Q: How does an antibody grip a surface of helices and loops rich in carboxylates, amides and exposed backbone, all of which water already satisfies?

A: It has to replace that water with well-placed polar partners and close packing. That is the problem posed by this site on CopZ, a copper chaperone from Clostridia. Every structure and binding outcome here is computed, not measured.

Q: The target sequence is: MANCCGGNNLENITLKVEGMACEHCKKAIEKELNNLDGVDKAEVELSKGQVDVSFNPDRVTKEDLVNAITEAGYQVR

The starting antibody Fv is: VH: QVQLQESGPGLVKPSETLSVTCTVSGGPVLQYRVTLGWIRQPPGKGLEWIGSINHYEITFYNPSLKSRVTISVDTSKNQFSLKLSSVTAADTAVYYCARHRHGHRLKGSSKDPSLKEHWGQGTLVTVSS VL: DIQMTQSPSTLSASVGDSVTITCRASQSILSALAWYQQKPGKAPKLLIYKASTLQSGVPSRFSGSGSGTEFTLTISSLQPDDFATYYCQQKLDIPRTFGQGTKLEIK

This is the structural model for those sequences.
């Protein structure tokens, strides 16, 4: 079902993540981010080394997203 | 409470492999959102990050050590280990293990989101003939 | 590698003083900075993470600030227990580099 047209509750960000070489890494990062309160969807694009995140900025910040990735051991560029 | 203790060889000869094991008590070695790390400190000097292994058992290594370092976990013994091959005198250091668990606010969770971090006491490994 | 430069290398102060230790990153690390305290023969103890978040059980006289490339640790009303070596560590990039340390000595 399509979301309501008001986009003020969700923002989108793309994070460049080093060290994502395989499907295992993709699933790990997607799980870490998708489990965060305030994250709507996190989707890794392995070929680009990036993750696209849709989130509610009132509940989770860019710094929280970056921290979740780095706490899992990865680096964010 | 979670506690960590390193066990190491004390003395290693040049060109051999240095091996240190960290035993975790008071909690599981791996748990969701746990990262295990190794840090070293040459006597009288600063701290150097060696590497880490996360709950998914994905490893991350300091590029300066990457060709020589292996970090692994043995859940049956509740331990994790560091191996460093081809050692020289420059590898003489106190070796610390660390375990941290980040408690980010999760969907549907009331758990305390504060960081939990524990270090071992350190073990000196000397590389000498 | 991201270089972390602490200043000063050594700092002398008296009980009751307030002191500030600075950590500078060679490139932006956002707010991905931790501060550690280390006493001789002991493991480092985490004081502050994410630049300004105080770790549980750490006295409120410790505070951190900064983002990007410049960070400070402030200790107000120094106590005898605070004389130690302090390290910053960036946690954005691999390797997770530490500063060279600042030794806080009793005057």
């Amino acid at each position: 079902m399509a979301n309501c047209c008001g986009g003020n509750n969700l923002e989108n960000i793309t994070l460049k993540v080093e060290g994502m070489a395989c499907e295992h890494c993709k699933k790990a990062i997607e799980k870490e981010l998708n489990n965060l309160d305030g994250v709507d969807k996190a989707e890794v694009e392995l070929s680009k080394g990036q993750v696209d995140v849709s989130f509610n900025p009132d509940r989770v910040t860019k710094e929280d997203l970056v921290n979740a990735i780095t706490e899992a051991g990865y680096q964010v560029r | 409470q979670v506690q960590l203790q390193e066990s190491g060889p004390g003395l290693v000869k040049p060109s051999e492999t240095l091996s240190v094991t960290c035993t975790v008590s008071g909690g599981p070695v791996l748990q969701y959102r746990v990262t295990l790390g190794w840090i070293r400190q040459p006597p009288g000097k600063g701290l150097e990050w060696i590497g880490s292994i996360n709950h998914y058992e994905i490893t991350f290594y300091n590029p300066s050590l990457k060709s020589r370092v292996t970090i692994s976990v043995d859940t049956s013994k509740n331990q994790f280990s560091l191996k460093l091959s081809s050692v020289t005198a420059a590898d003489t250091a106190v070796y610390y293990c660390a375990r941290h668990r980040h408690g980010h606010r999760l969907k549907g969770s009331s758990k305390d989101p504060s960081l939990k971090e524990h270090w071992g006491q350190g073990t000196l490994v000397t590389v000498s003939s | 590698d991201i270089q972390m430069t602490q200043s000063p290398s050594t700092l002398s102060a008296s009980v009751g003083d307030s002191v500030t230790i600075t950590c500078r990153a060679s490139q932006s690390i956002l707010s991905a900075l931790a501060w550690y305290q280390q006493k001789p023969g002991k493991a480092p103890k985490l004081l502050i993470y994410k630049a300004s978040t105080l770790q549980s059980g750490v006295p409120s006289r410790f505070s951190g600030s900064g983002s990007g490339t410049e960070f400070t640790l402030t200790i107000s009303s120094l106590q005898p227990d605070d004389f130690a070596t302090y390290y910053c560590q960036q946690k954005l990039d691999i390797p997770r580099t530490f500063g060279q340390g600042t030794k806080l000595e009793i005057k």

How are residues identified?

A: Numbering is sequential along each chain, not by an antibody scheme. Binder residues carry VH or VL; unprefixed residues are the target's. Each design is made from, and compared with, the best so far, called the reference.

Q: VH R33 forms a salt bridge with E32 and hydrogen-bonds to its backbone, while VH T35 bonds to the E71 backbone. With VH R33Y and VH T35V, is binding tighter or looser?

A: Looser, by prediction. The tyrosine rests on E32 and the valine on A72, but those polar links vanish, as does a bond from VH Y56 to E32. Packing probably fails to repay them, though neither substitution is tested alone.

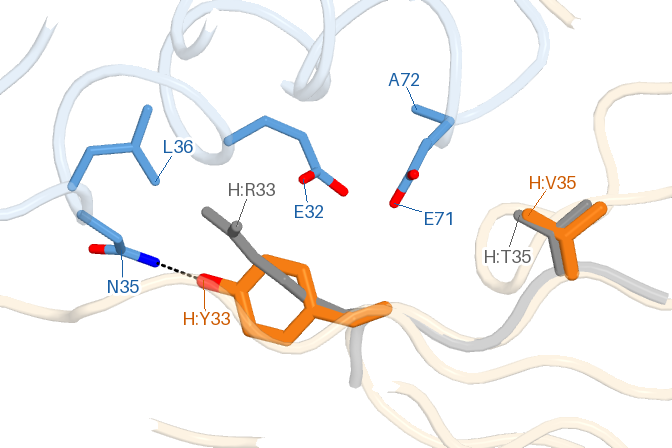
VH R33Y and VH T35V, old side chains gray and new ones orange, with target E32, N35, L36, E71 and A72 in blue. Throughout, dashed lines are the polar contacts of just the one model drawn; the text goes by what most predictions agree on, which may be fewer bonds.

Q: VH R105 lies against D37, pairing backbone to backbone, and VL R96 hydrogen-bonds to the backbone of T70, G73 and Y74. Are VH R105W and VL R96Q bad news?

A: Yes, predicted binding suffers greatly. No reliable pose emerges, so contacts cannot explain the drop or divide the blame.

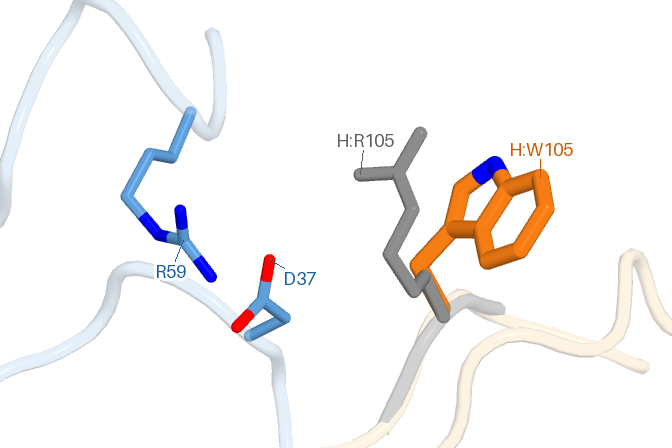
VH R105W beside target D37 and R59.

Q: VH H100 hydrogen-bonds to E71. Is the VH H100R design predicted to be the better binder?

A: Yes, predicted better, and it becomes the reference. Arginine makes a salt bridge with E71. Unlike histidine it is dependably charged, which probably outweighs a lost bond between VL S31 and E63.

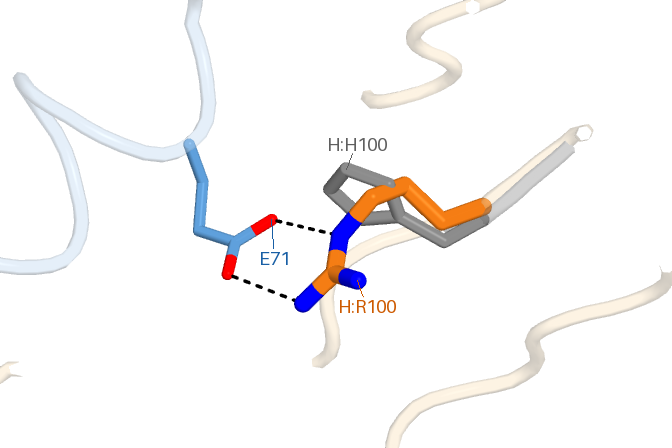
VH H100R beside target E71.

Q: VH H102 also touches E71, near that salt bridge. Do VH R100Y and VH H102R together tighten or loosen binding?

A: They are predicted to loosen it. Both new residues contact E71 and bond to its backbone, and VH R102 also reaches A72 and bridges to E32. However, the E71 salt bridge goes, along with the bond from VH H104 to N67. A charge pair elsewhere seemingly cannot compensate.

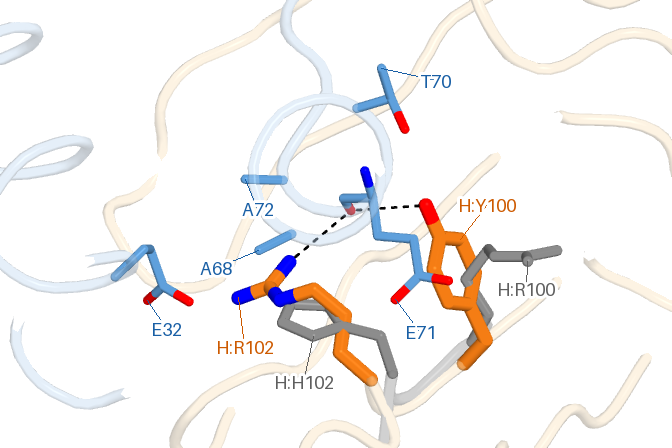
VH R100Y and VH H102R among target E32, A68, T70, E71 and A72.

Q: VL I94 leans on Q75 and bonds to it through its own backbone. Does VL I94L hurt?

A: No, the prediction is neutral. Leucine keeps both contacts, as one might expect from an isomer. The reference retains isoleucine.

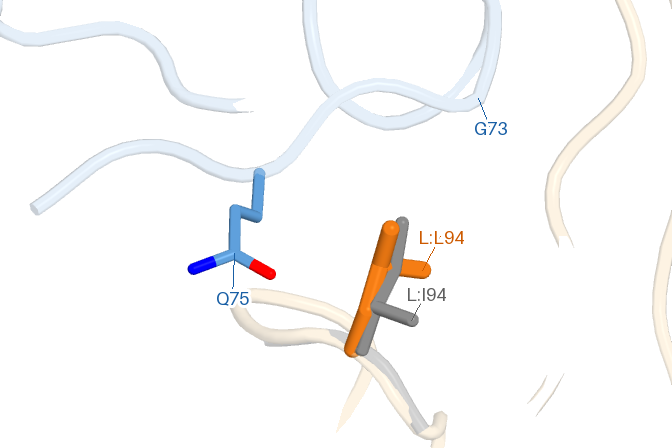
VL I94L near target G73 and Q75.

Q: VH L115 only grazes E71. Is VH L115W expected to bind better?

A: No, it is predicted comparable and is not kept. Tryptophan settles against E71 and VL S31 gains bonds to E63, but VH H104 loses its bond to N67. These shifts may cancel.

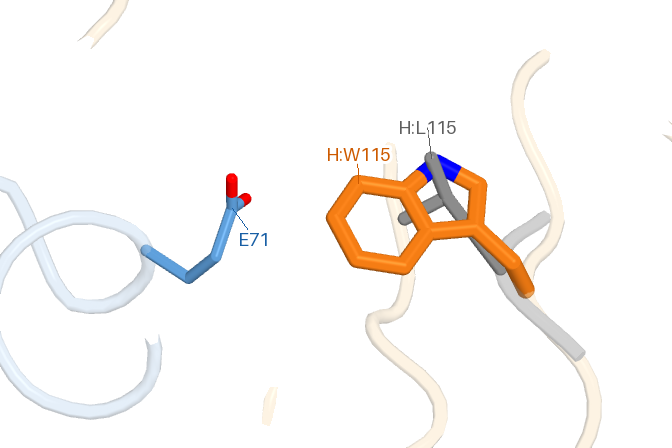
VH L115W beside target E71.

Q: VH R105 has that packing and backbone pairing with D37. Does VH R105M bind more tightly or more loosely?

A: Neither; it is modelled to bind about as well, and arginine stays. Methionine preserves both contacts, although VL loses some packing on V66 and Q75. The charge at this position appears dispensable.

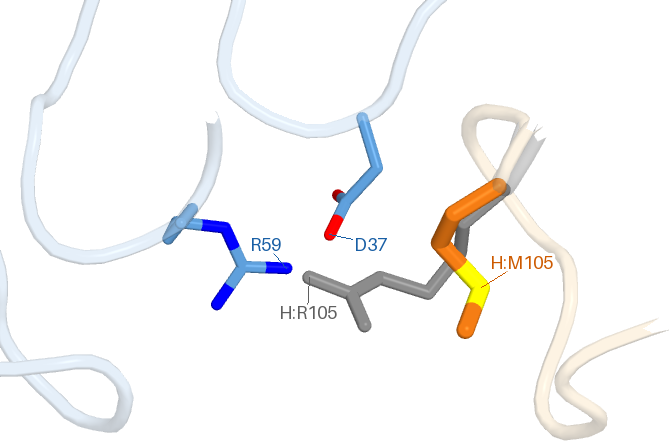
VH R105M near target D37 and R59.

Q: VH F60 sits against G73 and Y74. Is VH F60W bad for binding?

A: Yes, computed binding falls sharply. Tryptophan spreads onto E18, G19 and Q75 and bonds to the G73 backbone. Meanwhile VH R100 loses its E71 salt bridge, VH H104 its N67 bond and VH I58 its H24 contact. The larger ring probably pushes the rest of the interface out of register.

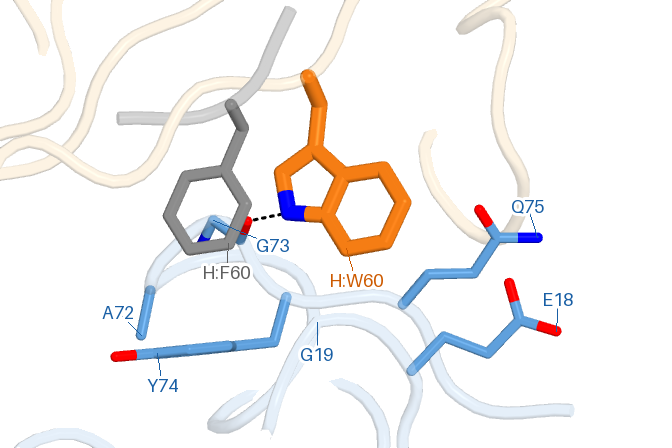
VH F60W among target E18, G19, A72, G73, Y74 and Q75.

Q: VH H104 contacts L36, N67, A68 and E71 and hydrogen-bonds to N67, while VL D93 bonds to Q75. Do VH H104N and VL D93L make a better binder?

A: Yes, predicted better, so both join VH H100R in the reference. Asparagine keeps the L36 contact and the N67 bond, and leucine lies along Q75 and R77. A smaller polar group may fit more easily, or leucine may usefully cover the carbon stretches of those long side chains. The credit cannot be separated.

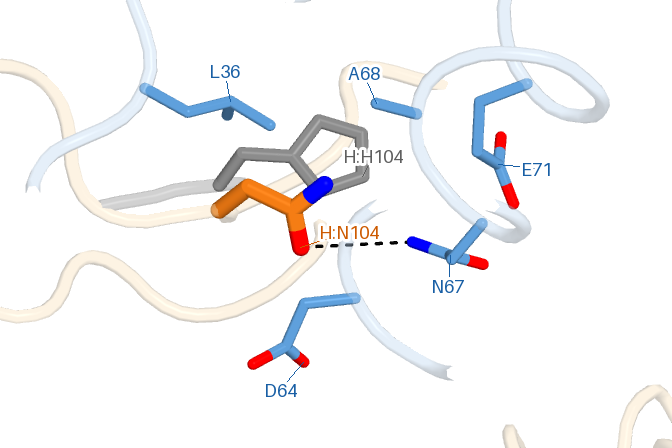
VH H104N among target L36, D64, N67, A68 and E71.

Q: VH T35 bonds to the E71 backbone, and VH F60 covers G73 and Y74. Is the hold tighter or looser with VH T35S and VH F60L?

A: Looser than the reference, in the model. Serine hardly reaches E71, and leucine touches T70 and G73 but leaves Y74. New hydrogen bonds appear elsewhere, yet VH Y56 and VH I58 lose packing on A28, K31 and H24. Shrinking both residues may let VH slip.

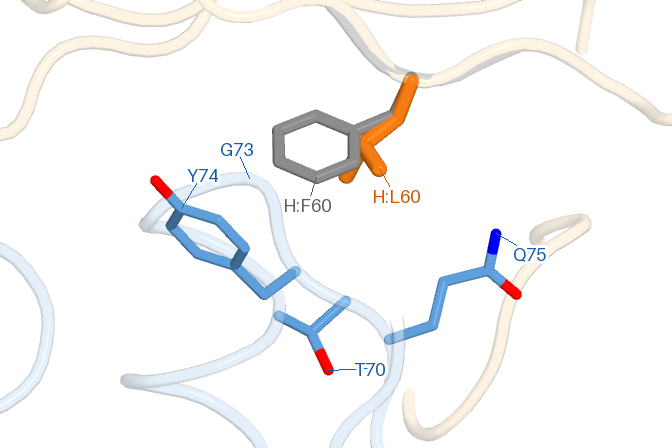
VH F60L with target T70, G73, Y74 and Q75, the old binder overlaid on the new pose.

Q: VL A32 has no consistent contact with the target. Is VL A32F bad news?

A: No, good news: predicted binding rises, and this becomes the reference. The ring lies across E63, V66 and N67, probably filling space beside the helix that alanine leaves empty. VL L30 gives up V66 and VL L93 gives up R77, while VH gains packing on N35 and A72.

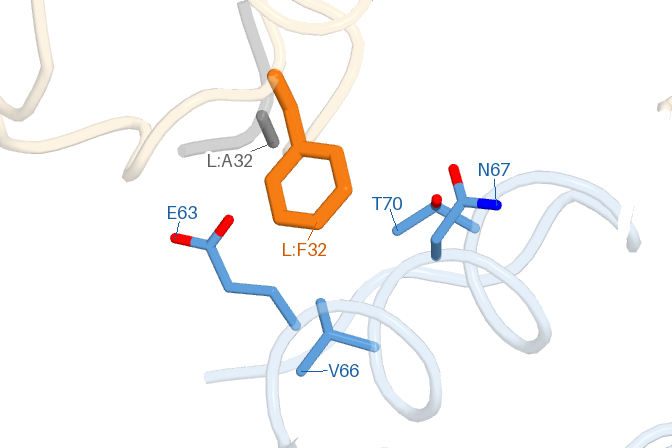
VL A32F beside target E63, V66, N67 and T70.

Q: VL R96 bonds to the backbone of T70, G73 and Y74. Is VL R96W predicted to improve on it?

A: No, predicted far worse. Tryptophan rests on T70 and makes none of those bonds, and a new salt bridge from VL K50 to D64 does not rescue it. Arginine can donate to several carbonyls where a helix ends, which tryptophan probably cannot match. That could also apply to the earlier glutamine.

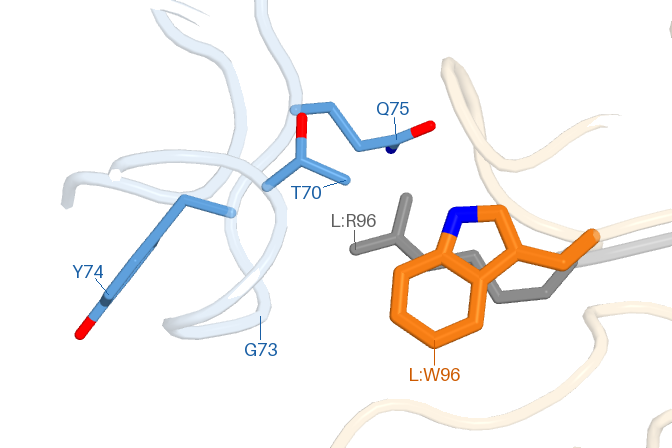
VL R96W among target T70, G73, Y74 and Q75.

Q: VH Y32 contacts E32 and N35 and hydrogen-bonds to the latter, while VL L30 just brushes E63. Do VH Y32H and VL L30I tighten or loosen binding?

A: Neither; predicted binding is about level, and the reference stands. Histidine scarcely meets N35, isoleucine remains marginal at E63, and VH L106 picks up L36. The contacts do not clearly explain why losing the tyrosine is tolerated.

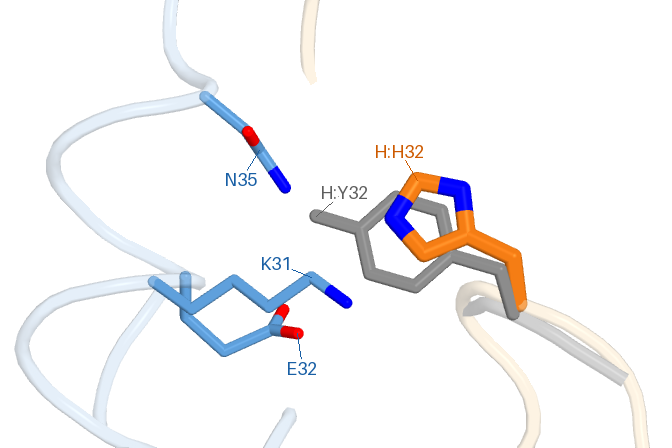
VH Y32H near target K31, E32 and N35.

Q: With VH Y32 on E32 and N35, and VH H102 against E71, do VH Y32F and VH H102K do harm?

A: Yes, modelled binding suffers. Phenylalanine touches K31 and N35 without the hydrogen bond. Lysine bridges to E32, contacts A68 and E71, and bonds to the A68 backbone. Since the previous design tolerates losing the N35 bond, the cost of burying lysine is a suspect, though an unproven one.

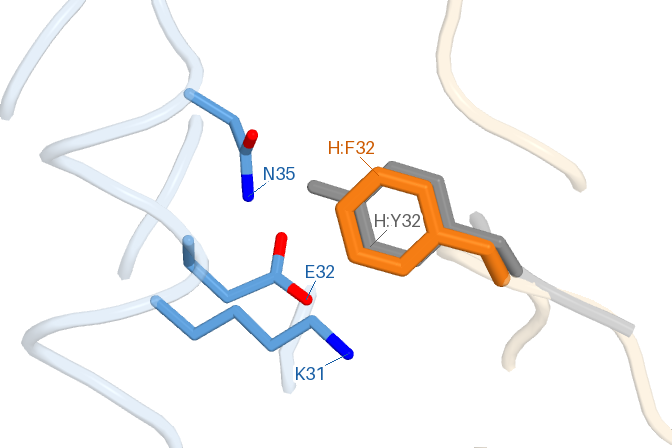
VH Y32F near target K31, E32 and N35.

Q: VL F32 spans E63, V66 and N67. Is VL F32L the better binder?

A: No, predicted comparable, so phenylalanine stays. Leucine touches only N67, but VL L30 takes over E63 and V66. Nonpolar coverage of this helix seems to matter more than an aromatic ring.

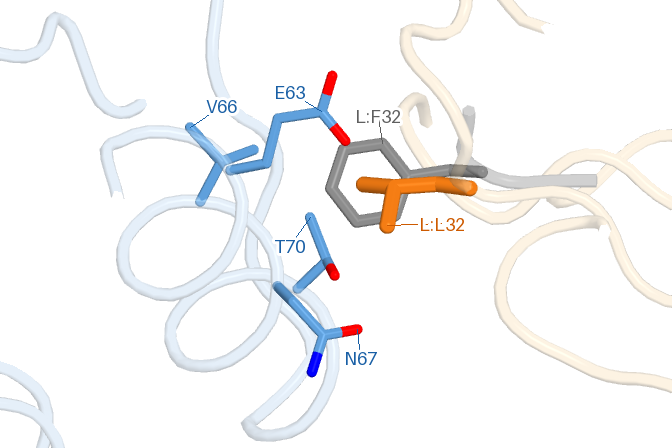
VL F32L beside target E63, V66, N67 and T70.

Q: VH H55 skims E32. VH K107 lies on N35 and L36, bonds to the N34 and V39 backbone, and pairs its own backbone with that of N35. Is binding tighter or looser with VH H55F and VH K107Y?

A: Neither; it is expected to be about the same, and the pair is not kept. Phenylalanine only skims K31, and tyrosine retains just the backbone pairing. That bond may suffice, or added packing by VH Y32 on K31 and VH I58 on C25 may compensate.

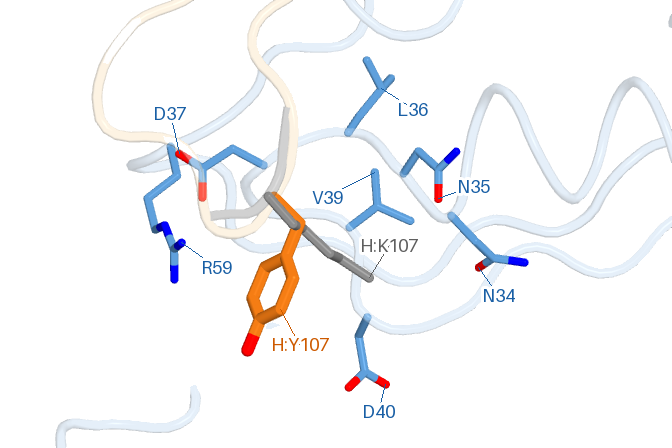
VH K107Y among target N34, N35, L36, D37, V39, D40 and R59.

Q: Which design is best overall?

A: The one carrying VH H100R, VH H104N, VL D93L and VL A32F. It is predicted to bind far better than the start, with a confidently modelled interface. Its sequence is: VH: QVQLQESGPGLVKPSETLSVTCTVSGGPVLQYRVTLGWIRQPPGKGLEWIGSINHYEITFYNPSLKSRVTISVDTSKNQFSLKLSSVTAADTAVYYCARRRHGNRLKGSSKDPSLKEHWGQGTLVTVSS VL: DIQMTQSPSTLSASVGDSVTITCRASQSILSFLAWYQQKPGKAPKLLIYKASTLQSGVPSRFSGSGSGTEFTLTISSLQPDDFATYYCQQKLLIPRTFGQGTKLEIK

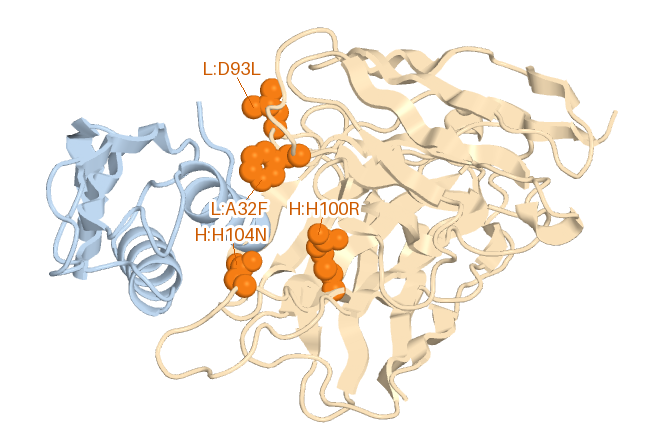
The whole final complex, target pale blue and binder pale orange, with side chains that differ from the start as orange spheres.

Q: What does this target want from a binder?

A: The predictions favor arginine at VH 100 to pair with E71, arginine at VL 96 to bond the backbone of T70, G73 and Y74, and a sizeable nonpolar residue at VL 32 against the helix around N67. They favor VH N104 and VL L93 as a pair, and keeping VH T35 on the E71 backbone and VH F60 on G73 and Y74. VH 105 and VH 107 allow some variety when their backbone bonds survive.

They disfavor tryptophan at VH 60 or VL 96 and, on the evidence of paired substitutions only, arginine or lysine at VH 102. Above all, they argue against adding contacts at the expense of the polar links to E71 and the neighboring backbone.